Engineer: The target is a histidine triad (HIT) family protein from Actinomycetes: MGPDCYCDEVIPGKIEVEVLAQTENTLAFRPPLPGFGTDHVIVIPTRHVSSLLDLDDDLALELLATVKTVAAQAVDQHGGCQVLTTLGSEQHNRHLHWHVAVGGESPVS

The starting minibinder is: SSEKKRRIIKILDELIAGSGDEFREFRRIVEEKVEKALKKGLNYSEVAREVIREVFRYGRKNGKRGAMDLEYNWVLYKLLKALEELDRQ

This is the structural model for those sequences.
């Protein structure tokens, strides 16, 4: 497995992130800079899973529950959101991550 | 301006040290935006914020949403904090 900043830095706490939700095997947090859209949240399994295609059923249910929690908050606060994950040639970091964000344009700081 | 660029690029290179070849294009784009921002006469903090804005804009225009992956976001954040510190000194 190549470098994995989620496993190597985020999960051990080597970089400080705002944690919005956590379960036994999942974590939802904000990137330190405003990233994708408004209110951007990243949701990950806390162990290495390469992509959606490699996700086992039990972890899939736990991960989706965390995604739904974050998405429900976004819908409640903003009226709607996008939920996405990328695969194959569209996926740059090979640790499975979901983006939850409002709108599609990165904020200008 | 040439001294400011040198300091900024040194910090960037330290932040991405040990990273793989995937950071090569990221570094090139950041350096380009740093040079452009410095030509406007911006201080360190203003350069960082302008560069962050321009890198995000570049990613959107070129369908490179992956350029906003966490590892790049984190590098840009640490760059911003380092440059803000330079302005405080």
């Amino acid at each position: 497995m190549g470098p994995d900043c989620y496993c190597d830095e985020v999960i051990p706490g080597k970089i400080e992130v705002e944690v919005l939700a956590q379960t036994e095997n999942t974590l939802a947090f904000r990137p330190p800079l405003p990233g994708f859209g408004t209110d951007h949240v990243i949701v990950i399994p806390t162990r290495h899973v390469s992509s959606l295609l490699d996700l086992d059923d039990d972890l899939a249910l736990e991960l989706l529950a965390t995604v739904k929690t974050v998405a429900a908050q976004a819908v409640d606060q903003h009226g709607g959101c996008q939920v996405l994950t990328t695969l194959g040639s569209e996926q740059h970091n090979r640790h499975l991550h979901w983006h939850v964000a409002v709108g599609g344009e990165s904020p200008v700081s | 301006s040439s001294e400011k660029k040198r300091r900024i690029i040194k910090i960037l290179d330290e932040l991405i040290a040990g990273s793989g070849d995937e950071f090569r294009e990221f570094r090139r784009i950041v350096e380009e935006k740093v040079e452009k921002a410095l030509k406007k006469g911006l201080n360190y903090s203003e350069v960082a914020r302008e560069v962050i804005r321009e890198v995000f804009r570049y990613g959107r225009k070129n369908g490179k949403r992956g350029a906003m992956d966490l590892e790049y976001n984190w590098v840009l954040y640490k760059l911003l904090k380092a440059l803000e510190e330079l302005d405080r000194q």

How does it sit?

Analyst: Mainly through its fourth helix. Binder L70 rests against target C5, Y6, F29 and P31, while binder W74 and Y77 cover target I15, P32 and L33. Binder N73 hydrogen-bonds to the target's L33 backbone, and binder E71 to target N93. The third helix and following loop also make contact. All structures and binding changes here come from a computational model, not from measurement.

Engineer: What does G to W at position 66, in that loop, do?

Analyst: The modelled interface improves, and this mutant becomes the template for further substitutions. Glycine only grazes target H92 and tryptophan has no stable partner, so direct contacts don't explain the gain. Binder R60 does move from target E105 to G35 and F36, suggesting an indirect effect.

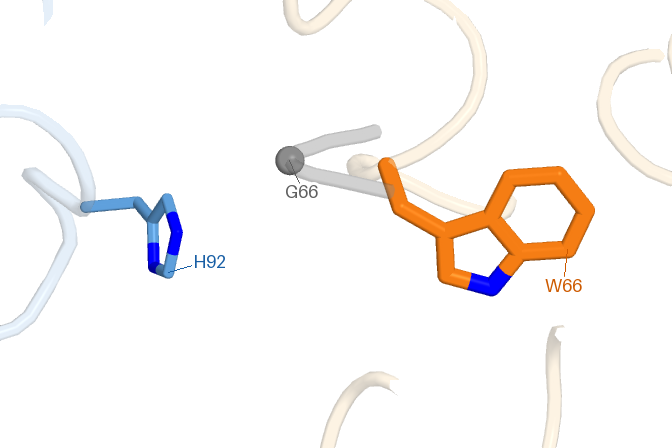
G to W at position 66 near target H92, with the old side chain gray, the new one orange and target residues blue. Each close-up shows one of several predicted models, with close polar atoms joined by dashes; the discussion ignores those that don't recur across predictions.

Engineer: And R to M at position 60, in the third helix?

Analyst: Predicted affinity holds level, so the template stays. Methionine keeps arginine's contact with target F36 but loses its hydrogen bond to the G35 backbone, perhaps offset by new bonds elsewhere.

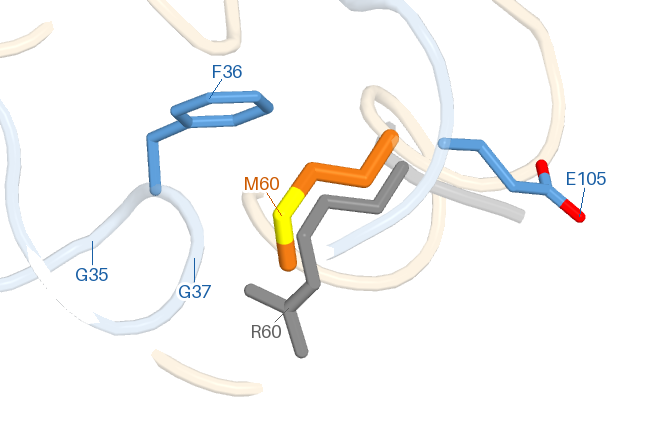
R to M at position 60, with target G35, F36 and E105.

Engineer: What about A to R at loop position 67?

Analyst: It underperforms in silico and is dropped. Alanine touches target F36, and arginine adds a hydrogen bond to the G35 backbone. However, the pose shifts and binder R60 loses both residues, so the arginines may compete for one site.

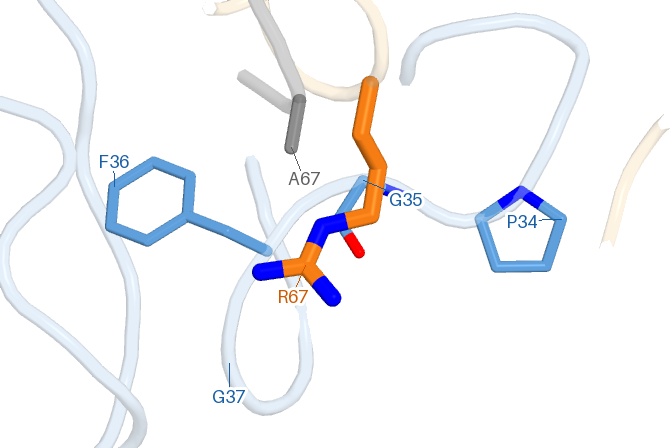
A to R at position 67, with target G35 and F36.

Engineer: W to L at position 74, in the fourth helix?

Analyst: Predicted affinity rises, making this the template. Leucine gives up tryptophan's contact with target M1 and hydrogen bond to E9, but keeps I15 and P32 and adds C5. Binder L70 now reaches target I42, and binder K78 forms a salt bridge with target E9. The smaller hydrophobic side chain probably lets the helix settle better.

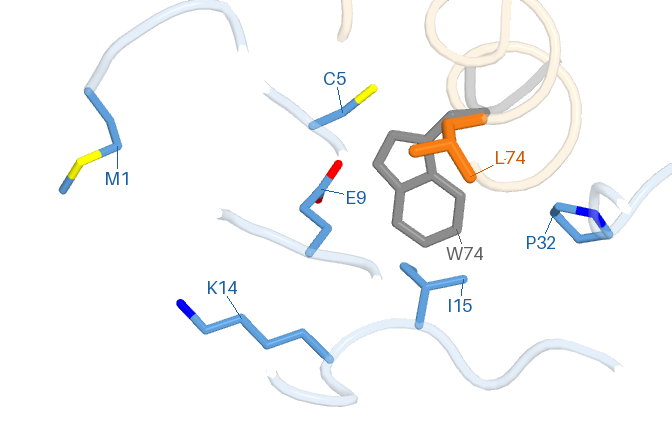
W to L at position 74, with target C5, E9, I15 and P32.

Engineer: Next door, N to Y at position 73?

Analyst: The modelled interface deteriorates sharply, so asparagine stays. Tyrosine still lies against target P31 and L33, but the hydrogen bond to the L33 backbone disappears, and binder L70 loses target P31 and I42. The short amide seems to anchor the helix in a way the ring cannot.

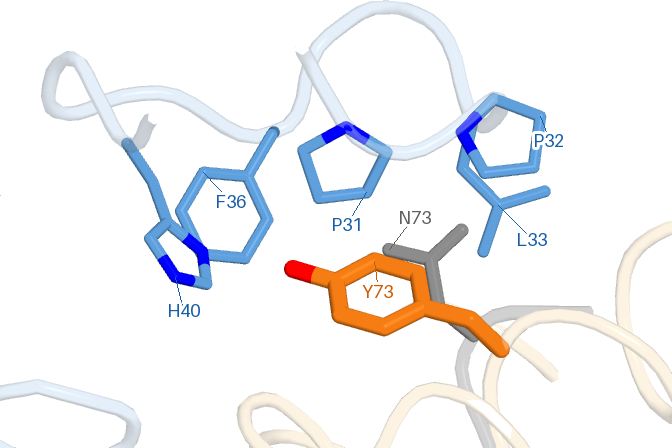
N to Y at position 73, with target P31, P32 and L33.

Engineer: How does M to I at loop position 68 fare?

Analyst: It ties with the template in silico and isn't kept. Both hydrophobic side chains meet target F36 and H99, and isoleucine's added contact with P107 brings no evident benefit.

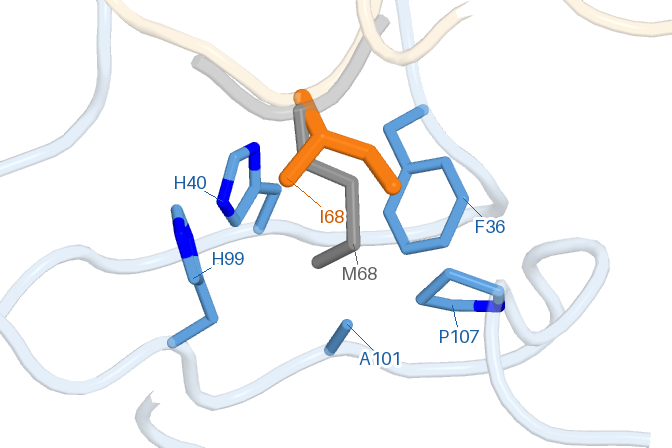
M to I at position 68, with target F36, H99 and P107.

Engineer: I to V at position 29, in the second helix?

Analyst: Predicted affinity is essentially unchanged, as is the template. Neither side chain holds a contact with the target.

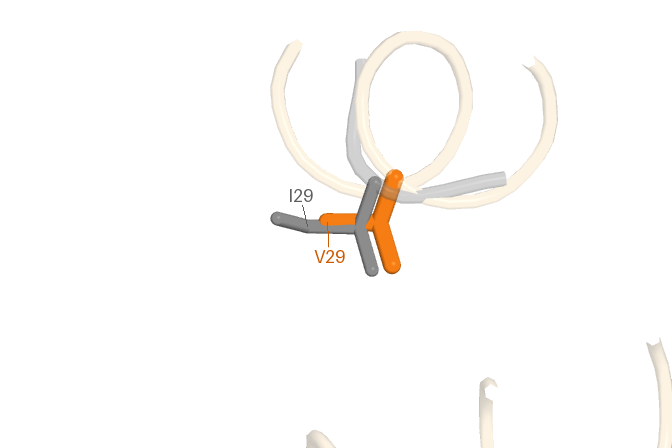
I to V at position 29, with no target residue close enough to draw.

Engineer: On the same helix, V to I at position 34?

Analyst: That is expected neither to help nor to hurt, so valine remains. With or without the extra carbon, this residue lies away from the target.

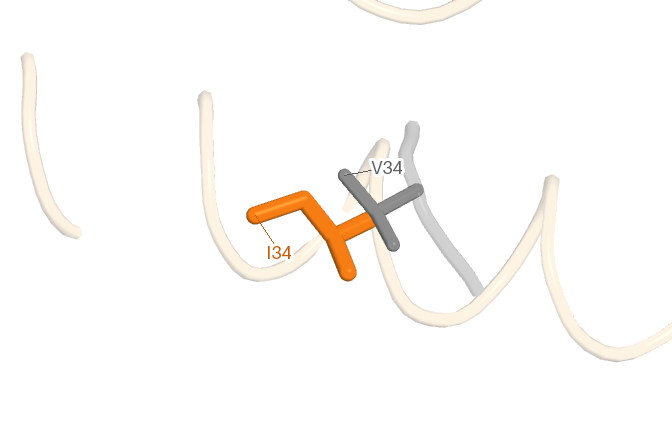
V to I at position 34, with no target residue nearby.

Engineer: R to H at position 57, in the third helix?

Analyst: The modelled interface is about as good, and the template stands. Neither residue steadily engages the target, though binder A67 regains target F36.

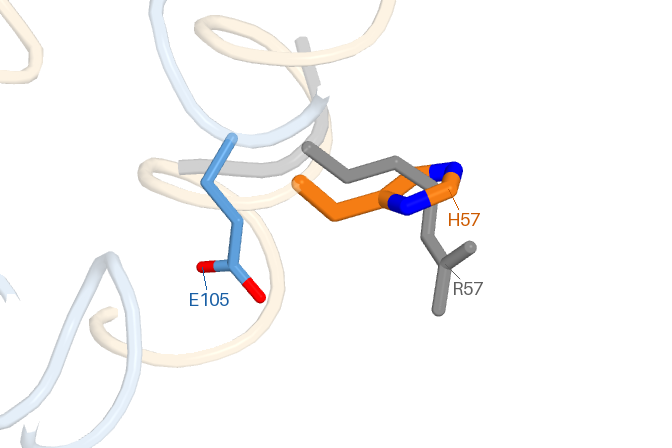
R to H at position 57, with target E105.

Engineer: Back at the fourth helix, what about N to W at position 73?

Analyst: Predicted affinity falls steeply, and the mutant is set aside. Tryptophan spreads beyond target P31 and L33 to I15, F29, P32, F36 and I42, yet like tyrosine it lacks the bond to the L33 backbone. Broader hydrophobic contact apparently cannot replace that well-placed polar group.

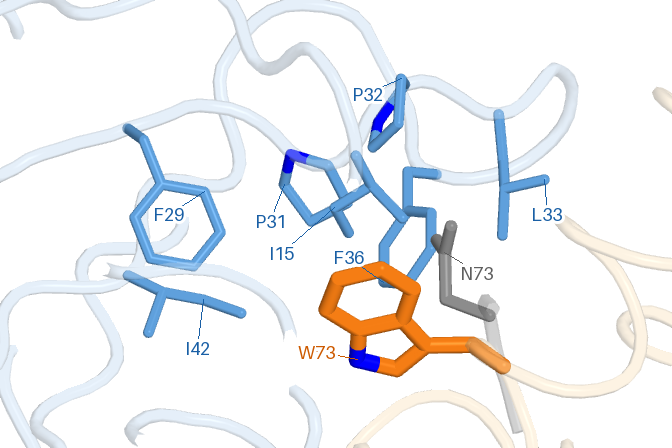
N to W at position 73, with target F29, P31, L33 and F36.

Engineer: And E to D at position 71, on that helix?

Analyst: It underperforms badly in silico, so glutamate stays. Aspartate still hydrogen-bonds to target N93, but trades C5 for Y6, and the binder adopts a different pose. Since the charge is the same, the shorter reach is the likely cause.

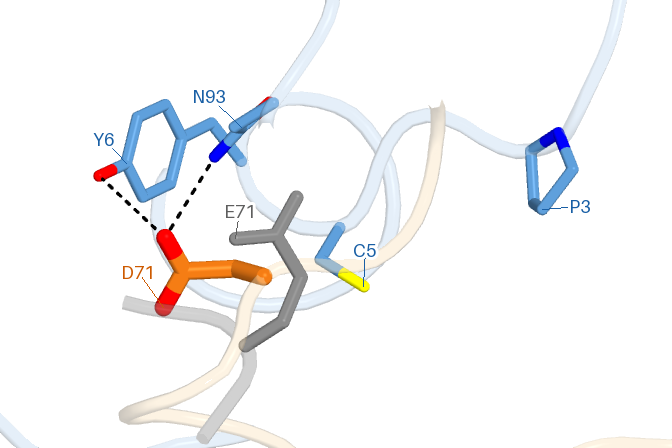
E to D at position 71, with target C5, Y6 and N93.

Engineer: I to L at position 29?

Analyst: Predicted affinity barely moves, and isoleucine is retained. Like valine, leucine finds no lasting target contact from this second-helix site.

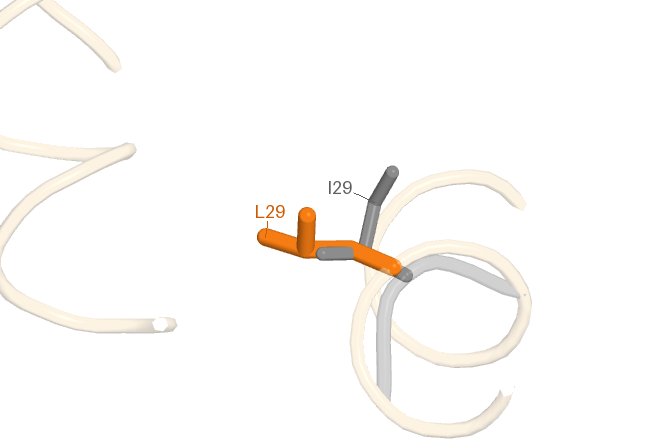
I to L at position 29, with no target residue in range.

Engineer: What happens with Y to L at position 77, in the fourth helix?

Analyst: The mutant matches the template in silico without replacing it. Leucine preserves the packing against target P32 and L33 and adds I15, suggesting that this nonpolar patch doesn't require an aromatic partner.

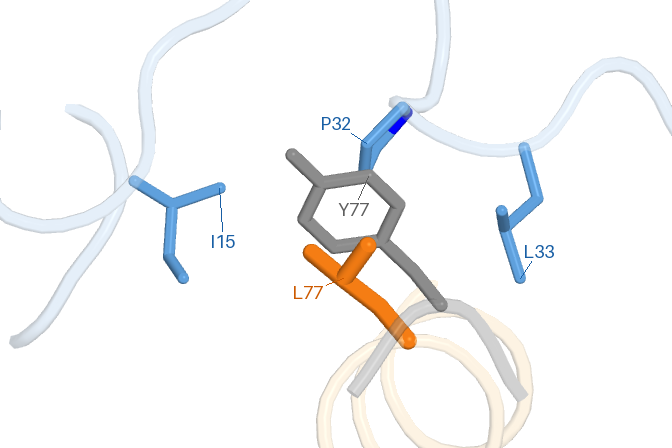
Y to L at position 77, with target I15, P32 and L33.

Engineer: Beside it, K to F at position 78?

Analyst: The modelled interface comes out even, so lysine stays. Its salt bridge with target E9 gives way to phenylalanine packing against M1, E9 and I15, plausibly a fair exchange.

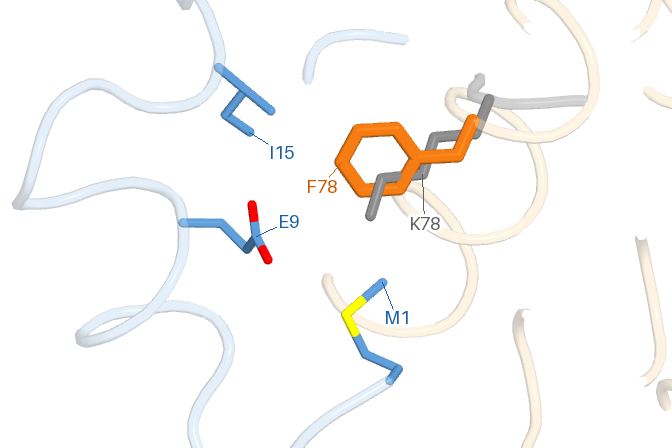
K to F at position 78, with target M1, E9 and I15.

Engineer: L to Y at position 70, early in that helix?

Analyst: This substitution is expected to hurt and isn't carried forward. Tyrosine keeps leucine's partners and adds target V10 and P32, but binder L74 loses target C5 and binder R60 loses its bond to target G35. The larger, more polar ring may fit this mostly hydrophobic pocket only by displacing other contacts.

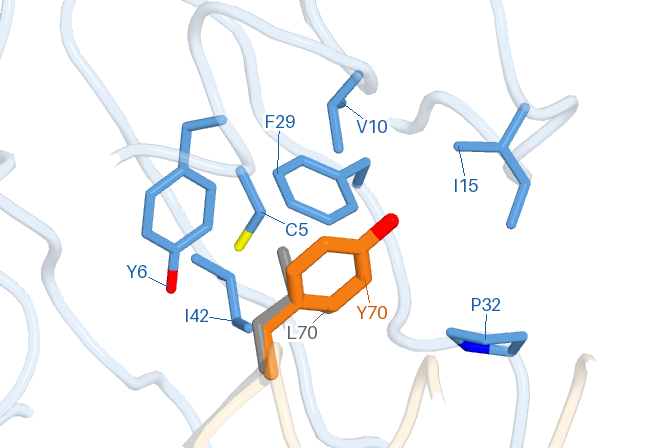
L to Y at position 70, with target C5, Y6, V10, F29 and I42.

Engineer: G to K at loop position 18?

Analyst: Predicted affinity stays about the same, and glycine remains. Neither it nor the long, charged lysine settles against the target.

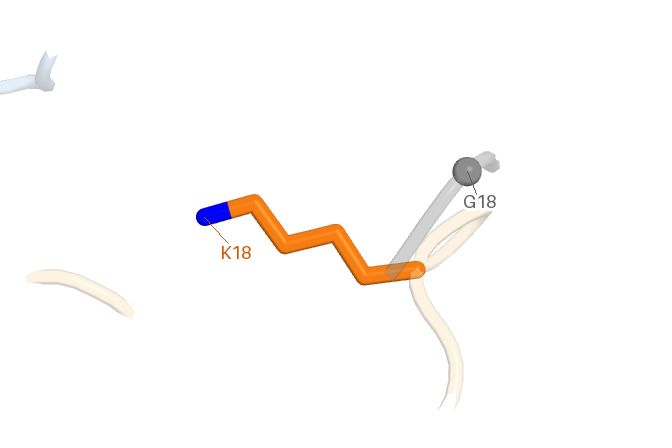
G to K at position 18, with no target residue near enough to show.

Engineer: How about L to K at position 76, in the fourth helix?

Analyst: It is neutral in silico, leaving the template as it is. Either residue only brushes target L33. New binder hydrogen bonds to target M1 may balance the third helix's lost contacts with target L33 and G35.

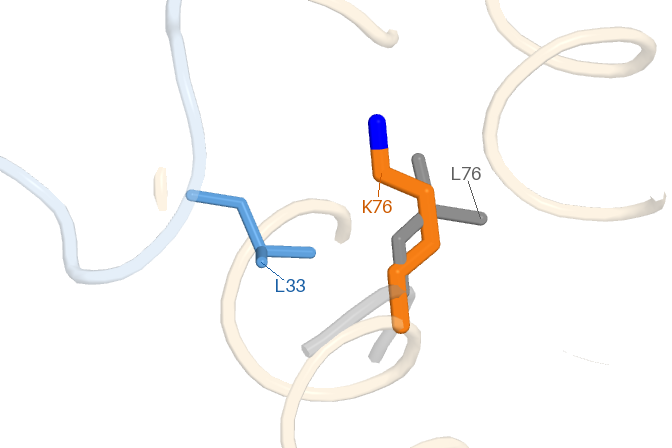
L to K at position 76, with target L33.

Engineer: And A to H at loop position 67?

Analyst: This mutant outperforms the template in silico and takes its place. Alanine by now scarcely reaches target F36, whereas histidine lies against both G35 and F36. Unlike arginine, it leaves binder R60 bonded to target G35, so a compact ring may fill the space without competing. Binder A17 and S19 also gain hydrogen bonds to the target's M1 backbone.

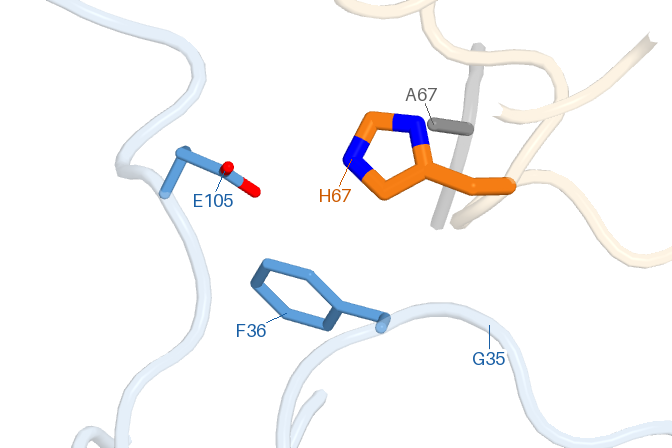
A to H at position 67, with target G35, F36 and E105.

Engineer: In the same loop, R to K at position 65?

Analyst: There is no real change in predicted affinity, so arginine stays. Lysine keeps the hydrogen bond to the target's E90 backbone and swaps packing against H92 for a salt bridge with E90.

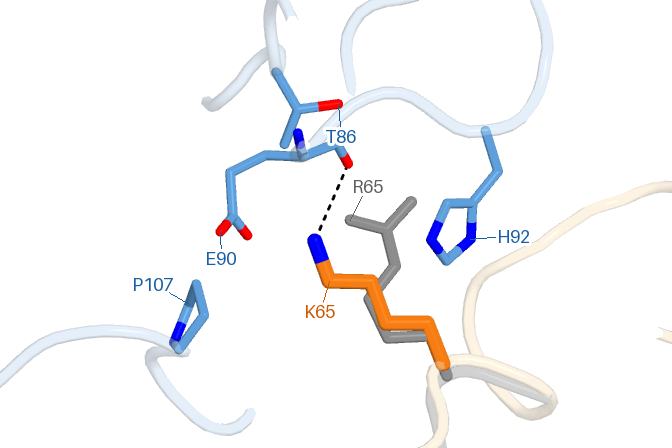
R to K at position 65, with target E90 and H92.

Engineer: Which design is best overall?

Analyst: The one combining G to W at position 66, W to L at position 74 and A to H at position 67. It far outperforms the start in silico, with a confidently predicted interface: SSEKKRRIIKILDELIAGSGDEFREFRRIVEEKVEKALKKGLNYSEVAREVIREVFRYGRKNGKRWHMDLEYNLVLYKLLKALEELDRQ

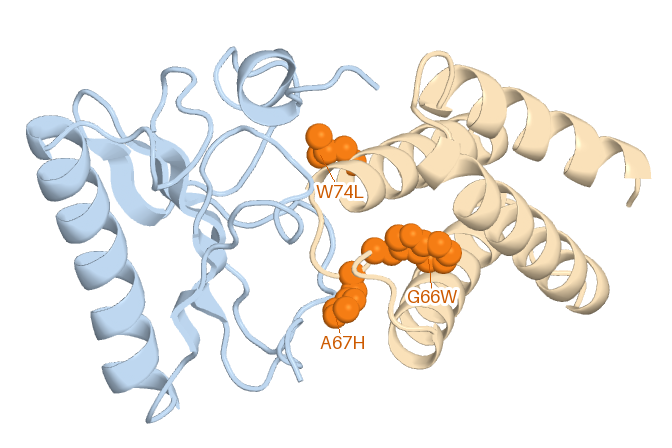
The final complex, with the target pale blue, the binder pale orange and side chains that differ from the start as orange spheres.

Engineer: So what does this target want from a binder?

Analyst: The predictions favor a helix bearing moderately sized hydrophobic side chains: binder L70 against target C5, Y6, F29, P31 and I42, binder L74 against target C5, I15 and P32, and tyrosine or leucine at 77 over target P32 and L33. Among them belongs binder N73, bonded to the target's L33 backbone. Glutamate is strongly preferred to aspartate at 71, although it has no steady contact in the final model.

In the binder's preceding loop, they favor tryptophan at 66, for unclear reasons, histidine at 67 against target G35 and F36, and a hydrophobic residue at 68 against target F36 and H99. They disfavor large aromatics at 70, 73 and 74 and arginine at 67, even where those side chains touch more of the target.